User: The target is a TerB family tellurite resistance protein from a Myxococcales bacterium.

Target sequence: MQRDRLKASLKHLGINPDDYRVIKLLPLVYVAWADGKMEDVQAERIHALASRHFELSADGVHVLDGWLKQRPSKAYFKEGLHDLHLLSMAEDDMEVDFSELPQLLAYAEAIARTTASALDQPEAVDPSEREALEEIARELMIDSGESWAQLLEELGNDK

Starting minibinder: SEEEREREIHRRAQEGVIRLMEEFTTPIENNLIYGFALTLRDALRNPDREEAELRAKIESHYVNPSPRERELQRKQLQILRNLYELRRQ

The predicted pose of the binder on its target:
Amino acid sequence: MQRDRLKASLKHLGINPDDYRVIKLLPLVYVAWADGKMEDVQAERIHALASRHFELSADGVHVLDGWLKQRPSKAYFKEGLHDLHLLSMAEDDMEVDFSELPQLLAYAEAIARTTASALDQPEAVDPSEREALEEIARELMIDSGESWAQLLEELGNDK
Amino acid sequence: SEEEREREIHRRAQEGVIRLMEEFTTPIENNLIYGFALTLRDALRNPDREEAELRAKIESHYVNPSPRERELQRKQLQILRNLYELRRQ
Repeated sequence: MQRDRLKASLKHLGINPDDYRVIKLLPLVYVAWADGKMEDVQAERIHALASRHFELSADGVHVLDGWLKQRPSKAYFKEGLHDLHLLSMAEDDMEVDFSELPQLLAYAEAIARTTASALDQPEAVDPSEREALEEIARELMIDSGESWAQLLEELGNDK
Repeated sequence: SEEEREREIHRRAQEGVIRLMEEFTTPIENNLIYGFALTLRDALRNPDREEAELRAKIESHYVNPSPRERELQRKQLQILRNLYELRRQ
């Protein structure tokens, strides 16, 4: 089933399936590494968001710390973003509220802007970070075409 | 009637989302519209949900929005307001 593939993928990424919540932070990490470096202020802000809004276990925190210290491969990020999409689609285990995904993108954009103020253009986002944000949005929407059709039908149907 | 009103609310919710999808076509904009559509579904499934609560949820999807994103947000909030005006009839 899709759940068994998800659990296997999480384990392949070094994530205990019970700690899947840490994957919600992956978009923020991806954007922070977009130009090849992790700024200390970005890492601190990611930690603050994680502490305030995400219920991470000690193991989940260790995974996050690893991501912040050493940039994961592009293949790692792609697999992890796909896992996040699959989690958002899981109706029985809706541990990720699907309406939360725009909020995750908003957090990721805020991380991108964390260094923009040092460039005297606080609303500007570096081109590599802009590209990363668009890649995240596309990856989270890869299998959403069927979900879109179903969602639109539900909105129009009062039964 | 109440049934006719509920059917019209659903039709307007669906039409509103479709019109936004036609106007706002970037991947980031599509994600914002998807979150809005889910927020509307929650509103339709829960008739006792307060408009202010849903406005807050929609607004939480935006952090320092661009002028273009602010326009998308404004249109989302207008659609929500129009649905609640119809609900109150």

Expert: All structures and binding changes here are computational predictions, not experimental observations.

User: In binder helix 2, Ala37 touches target Leu151, and Leu38 touches target Phe98, Ser99 and Leu151. What does Ala37→Arg/Leu38→Val do?

Expert: Predicted affinity falls sharply, so the start remains the baseline. No reliable pose emerges. A long, charged arginine may not fit against Leu151, or valine may leave a gap.

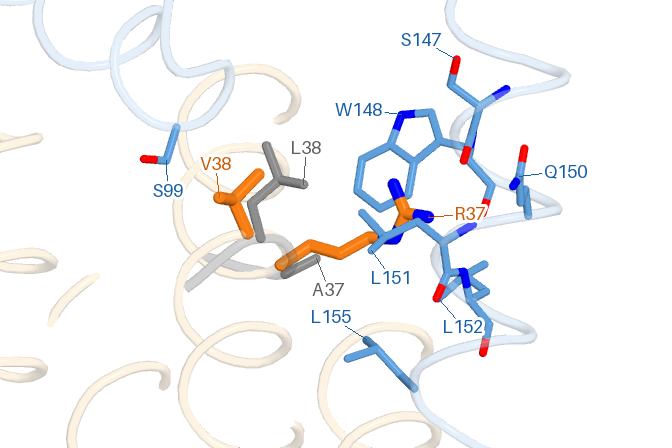
Ala37→Arg/Leu38→Val overlaid on the starting pose near target Ser99 and Leu151, with old side chains gray, new ones orange and target residues blue. The close-ups each come from a single predicted structure, whose polar contacts are dashed; the text follows the consensus of the predictions, so the two can differ.

User: Met21, in helix 1, lies against target Trp148 and Leu152, and loop residue Val63 against target Ala106. What about Met21→Lys/Val63→Ala?

Expert: This is a predicted gain and becomes the baseline. Lys21 keeps only Trp148, and Ala63 still meets Ala106. Binder His10 gains a backbone hydrogen bond to target Asn157, while binder Arg7 loses its salt bridge to target Asp158. These shifts don't clearly explain the gain.

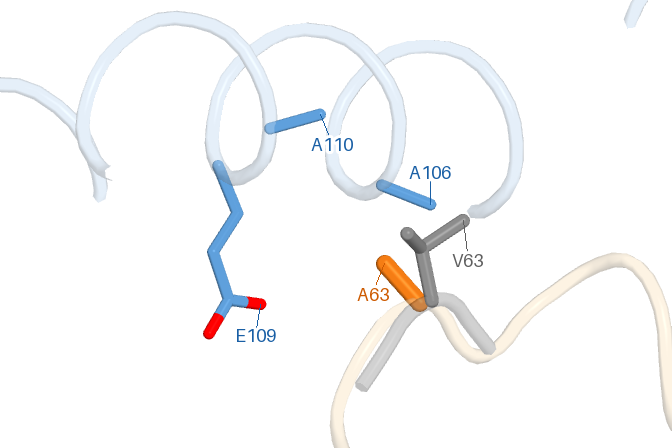
Val63→Ala beside target Ala106, Glu109 and Ala110.

User: Ala13, in helix 1, grazes target Leu155, and Ala63 rests on Ala106. How does Ala13→Phe/Ala63→Ile fare?

Expert: It scores below the baseline and is dropped. Phe13 still hardly reaches Leu155, while Ile63 adds target Tyr107. The phenylalanine may expose a greasy ring for no return, or position 63 may prefer less bulk.

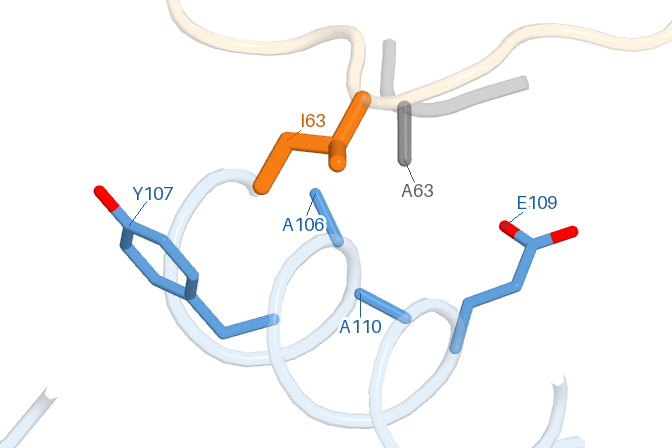
Ala63→Ile beside target Ala106 and Tyr107.

User: In helix 2, Asn31 contacts target Pro102 and Leu105, and Leu32 just brushes Pro102. And Asn31→Ile/Leu32→Lys?

Expert: Predicted affinity rises, making this the baseline. Ile31 keeps both neighbors and adds target Leu101, Ala137, Leu140 and Met141, while Lys32 forms a salt bridge with target Glu109. Filling a hydrophobic pocket and pairing a charge at its rim could both help.

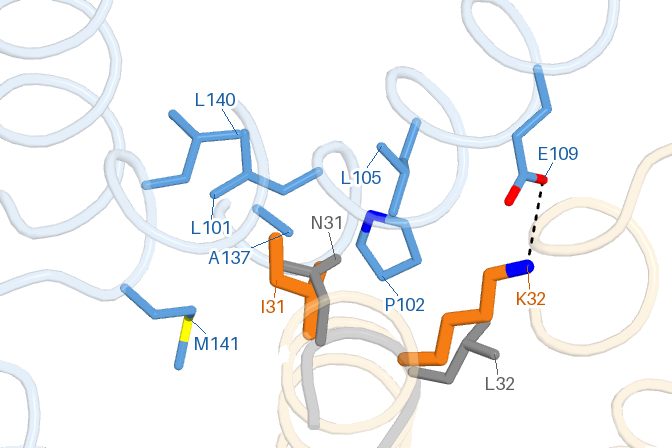
Asn31→Ile/Leu32→Lys near target Leu105, Glu109 and Met141.

User: Ile31 occupies that pocket, and Ala63 touches Ala106 while its backbone hydrogen-bonds to target Arg113. What happens with Ile31→His/Ala63→Val?

Expert: The result is a predicted loss, so the baseline stays. Val63 keeps its contacts and adds target Ala110, but His31 no longer reaches Leu140 or Met141. A flat, polar ring probably suits this pocket less well.

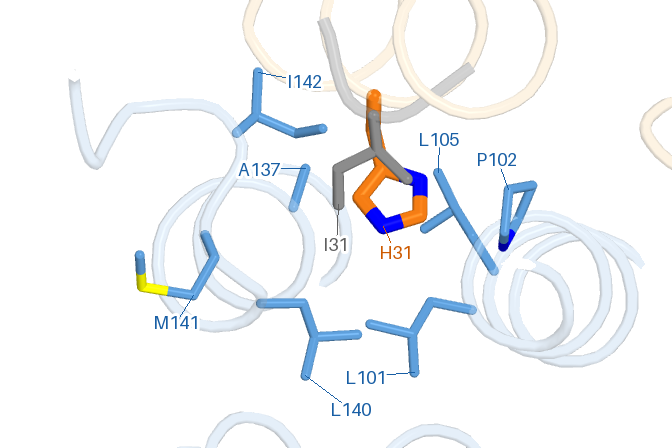
Ile31→His among target Leu101, Leu105, Leu140 and Met141.

User: Asn30, in helix 2, touches and hydrogen-bonds to target Trp148, while loop residue Ser66 has no stable partner. What of Asn30→Ile/Ser66→Glu?

Expert: Predicted affinity is about level, and neither edit is kept. Ile30 trades the hydrogen bond for packing against target Met141 as well as Trp148. Glu66 forms salt bridges with target Arg113 and Arg130, which may be too exposed to water to add much.

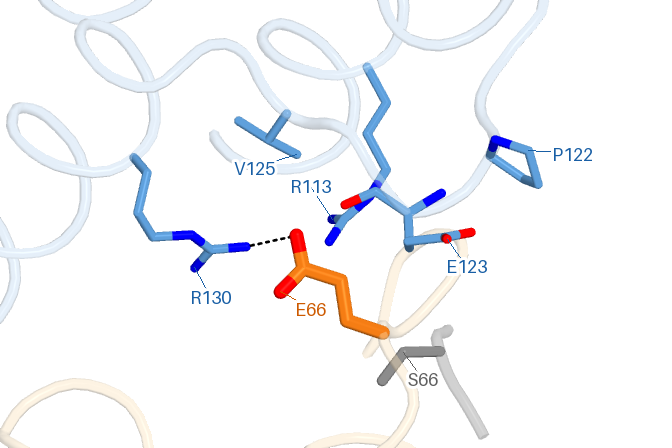
Ser66→Glu near target Arg113, Glu123 and Arg130.

User: Neither Ala52, in helix 3, nor Ser66 makes lasting contact with the target. Does Ala52→Ser/Ser66→Thr matter?

Expert: The prediction is essentially unchanged, as is the baseline. Neither new side chain engages the target, which likely explains it.

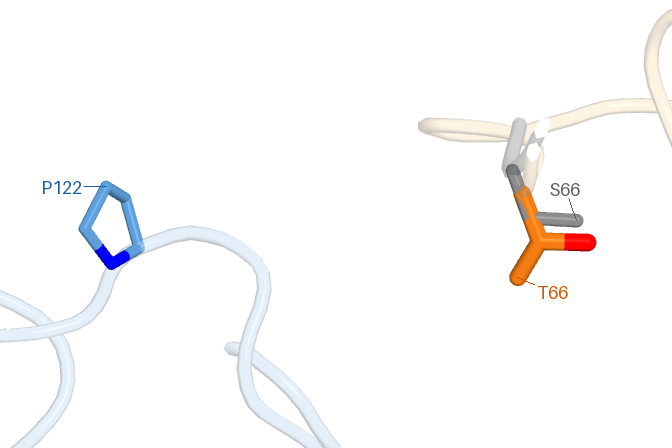
Ser66→Thr with target Pro122.

User: Ile31 sits in the hydrophobic pocket, and Lys32 pairs with target Glu109. How about Ile31→His/Lys32→Leu?

Expert: It scores far below the baseline and is discarded. His31 hydrogen-bonds to the backbone of target Leu101 but keeps only Pro102 and Leu105 as packing partners, and Leu32 finds no partner. The drop exceeds that of the earlier His31 design, suggesting the salt bridge matters, though that design also differs at position 63.

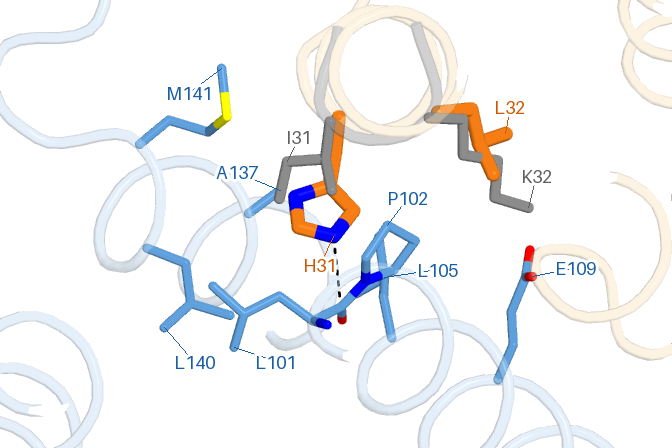
Ile31→His/Lys32→Leu near target Leu101, Leu105 and Glu109.

User: Along helix 2 from Ile31 and its pocket, Tyr34 nestles among target Phe98, Met141, Ser147, Trp148 and Leu151. What does Ile31→Val/Tyr34→Phe give?

Expert: A predicted gain, and both edits join the baseline. Val31 retains the pocket contacts except Leu140, and Phe34 keeps all of tyrosine's neighbors. Removing a hydroxyl from mostly nonpolar surroundings may help, or the smaller valine may let the helix settle, since binder Ile28 now reaches target Ala137.

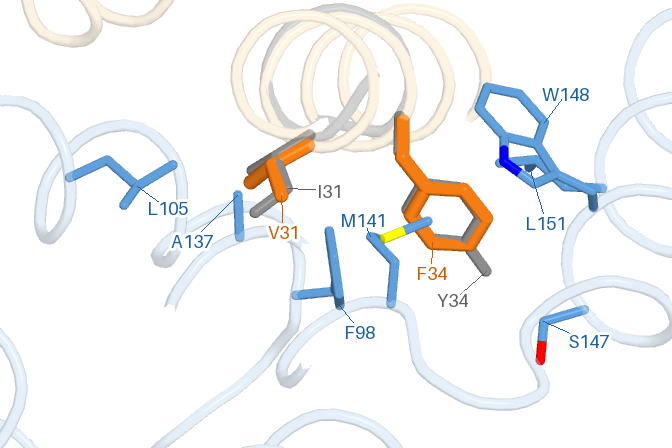
Ile31→Val/Tyr34→Phe among target Phe98, Leu105, Met141 and Trp148.

User: Glu6, in helix 1, skims target Asp158, and Ile33, in helix 2, leans on target Trp148. What about Glu6→Asn/Ile33→Leu?

Expert: It scores about even with the baseline, which stays. Asn6 hydrogen-bonds to the backbone of Asp158, probably too near the target's loose end to count. Leu33 covers Trp148 much as isoleucine does.

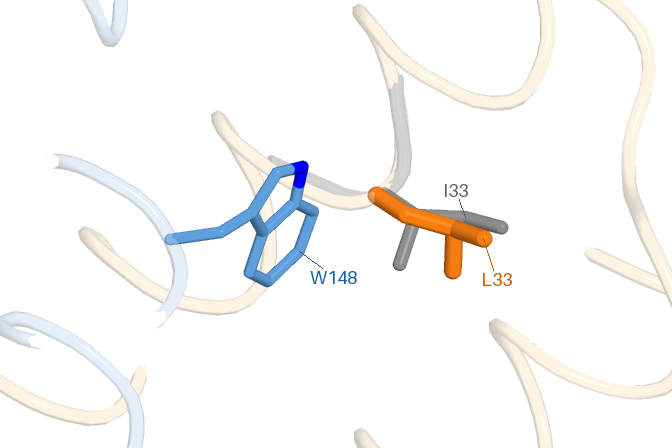
Ile33→Leu beside target Trp148.

User: Gln14, in helix 1, hydrogen-bonds to the backbone of target Leu152 and touches Leu155 and Gly156, while Ser66 has no partner. And Gln14→Arg/Ser66→Thr?

Expert: Predicted affinity holds steady, and the edits are not adopted. Arg14 loses the hydrogen bond but lies against all three residues, so its long chain may compensate. Thr66 again stays clear of the target.

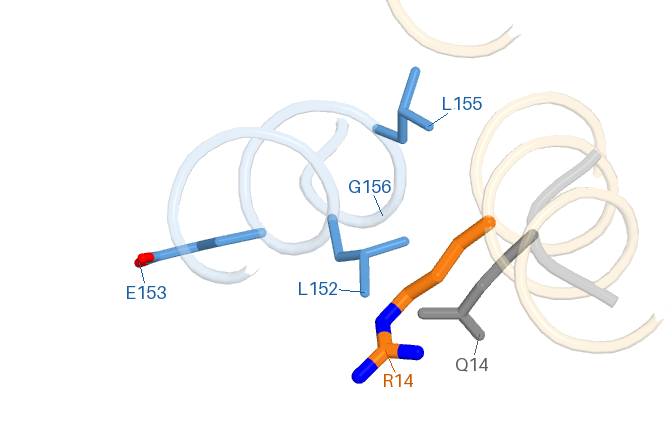
Gln14→Arg near target Leu152, Leu155 and Gly156.

User: Early in helix 2, Pro27 meets target Ala137 and Arg138, and Ile28 meets target Leu105, Leu133, Glu134 and Ala137. How does Pro27→Leu/Ile28→Leu do?

Expert: There is a large predicted loss, and the baseline stands. With no dependable pose, new contacts can't be read. Proline may shape the start of the helix, or the site may need isoleucine's particular branching.

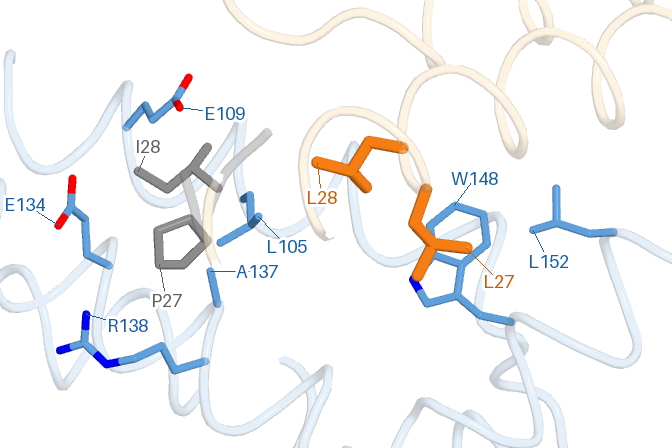
Pro27→Leu/Ile28→Leu overlaid on the baseline pose near target Leu105, Ala137 and Arg138.

User: His10, in helix 1, lies along target Leu155 through Asp158 and hydrogen-bonds to the Asn157 backbone. Gly35, in helix 2, scarcely touches target Pro102. What follows from His10→Leu/Gly35→Gln?

Expert: Predicted affinity falls steeply, so both edits are left behind. Leu10 loses the hydrogen bond and Leu155. Gln35 presses against Pro102, while binder residues 28, 30 and 31 each lose a contact, hinting that the added side chain pushes helix 2 away.

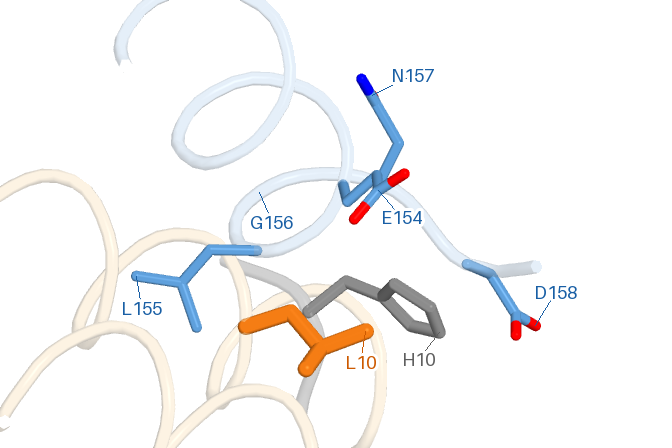
His10→Leu beside target Leu155, Gly156, Asn157 and Asp158.

User: Lys21 rests against target Trp148, and Ala37 against target Leu151. What about Lys21→Tyr/Ala37→Thr?

Expert: This lands far below the baseline in the predictions and is set aside, with no trustworthy pose. Both designs that enlarge Ala37 lose heavily, suggesting little room there, though each carries a second edit.

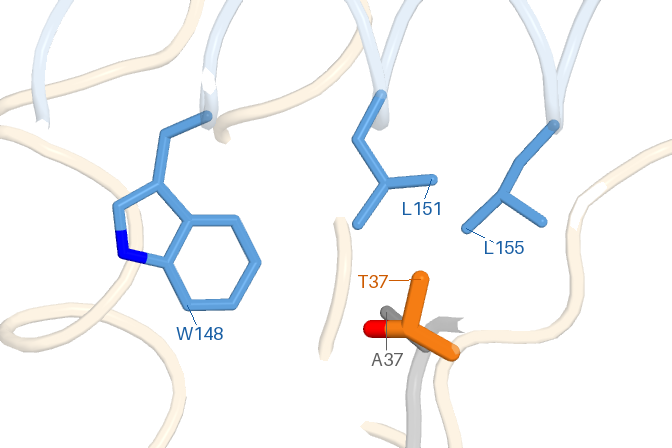
Ala37→Thr overlaid on the baseline pose near target Trp148, Leu151 and Leu155.

User: Val31 contacts target Leu101, Pro102, Leu105, Ala137 and Met141, while Ser60, in helix 3, grazes target Gln103 and Ala106. And Val31→Ile/Ser60→Lys?

Expert: The predicted loss is large, no convincing pose forms, and the baseline is retained. Ile31 fits in earlier designs, so crowding by Lys60 is the likelier cause, although isoleucine might behave differently alongside Phe34.

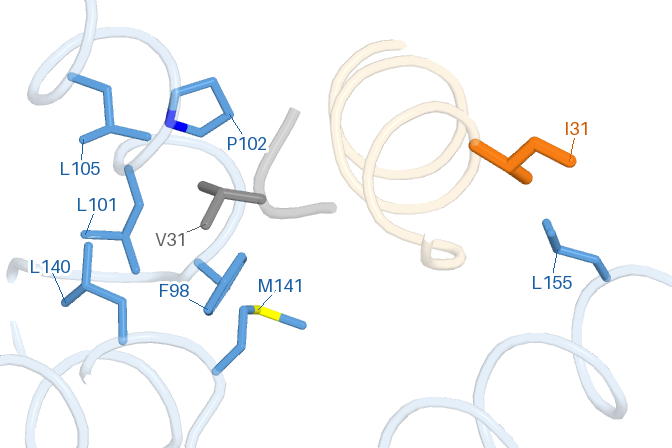
Val31→Ile overlaid on the baseline pose near target Leu101, Leu105 and Met141.

User: Which design is best overall, and what does this target want?

Expert: The best carries Met21→Lys/Asn31→Val/Leu32→Lys/Tyr34→Phe/Val63→Ala. It has a confidently modelled interface and a large predicted gain over the start.

Final sequence: SEEEREREIHRRAQEGVIRLKEEFTTPIENVKIFGFALTLRDALRNPDREEAELRAKIESHYANPSPRERELQRKQLQILRNLYELRRQ

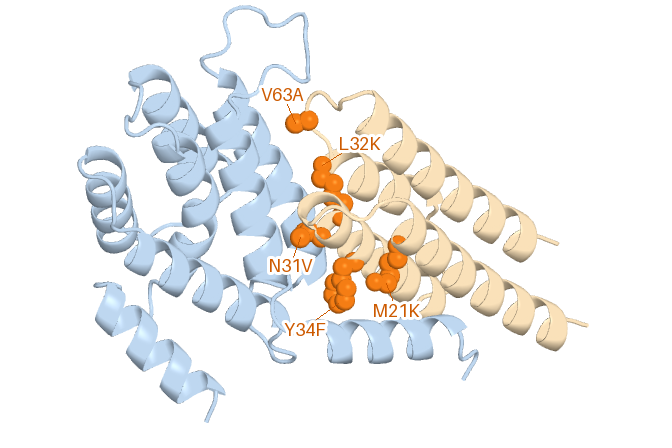
The whole final complex, with the target pale blue, the binder pale orange and side chains that differ from the start as orange spheres.

The predictions favor a closely fitted, hydrophobic face on binder helix 2. That means a branched nonpolar residue at 31 for the pocket around target Leu105 and Met141, phenylalanine at 34 between target Phe98 and Trp148, and retaining Pro27, Ile28 and Leu38. Binder Val17 and Ile18 extend the nonpolar contact around target Leu152.

At the edges, the favored design pairs binder Lys32 with target Glu109, binder Arg41 and Arg45 with target Glu154, and binder His10 with the target's Asn157 backbone. It also has lysine at 21 and a small alanine at 63. The edits tried at binder positions 6, 14, 30, 33, 52 and 66 make little predicted difference.

Because edits come in pairs, individual preferences remain inferences, but the predictions favor avoiding histidine at 31, leucine in place of Lys32, and extra bulk at Gly35, Ala37 or Ser60.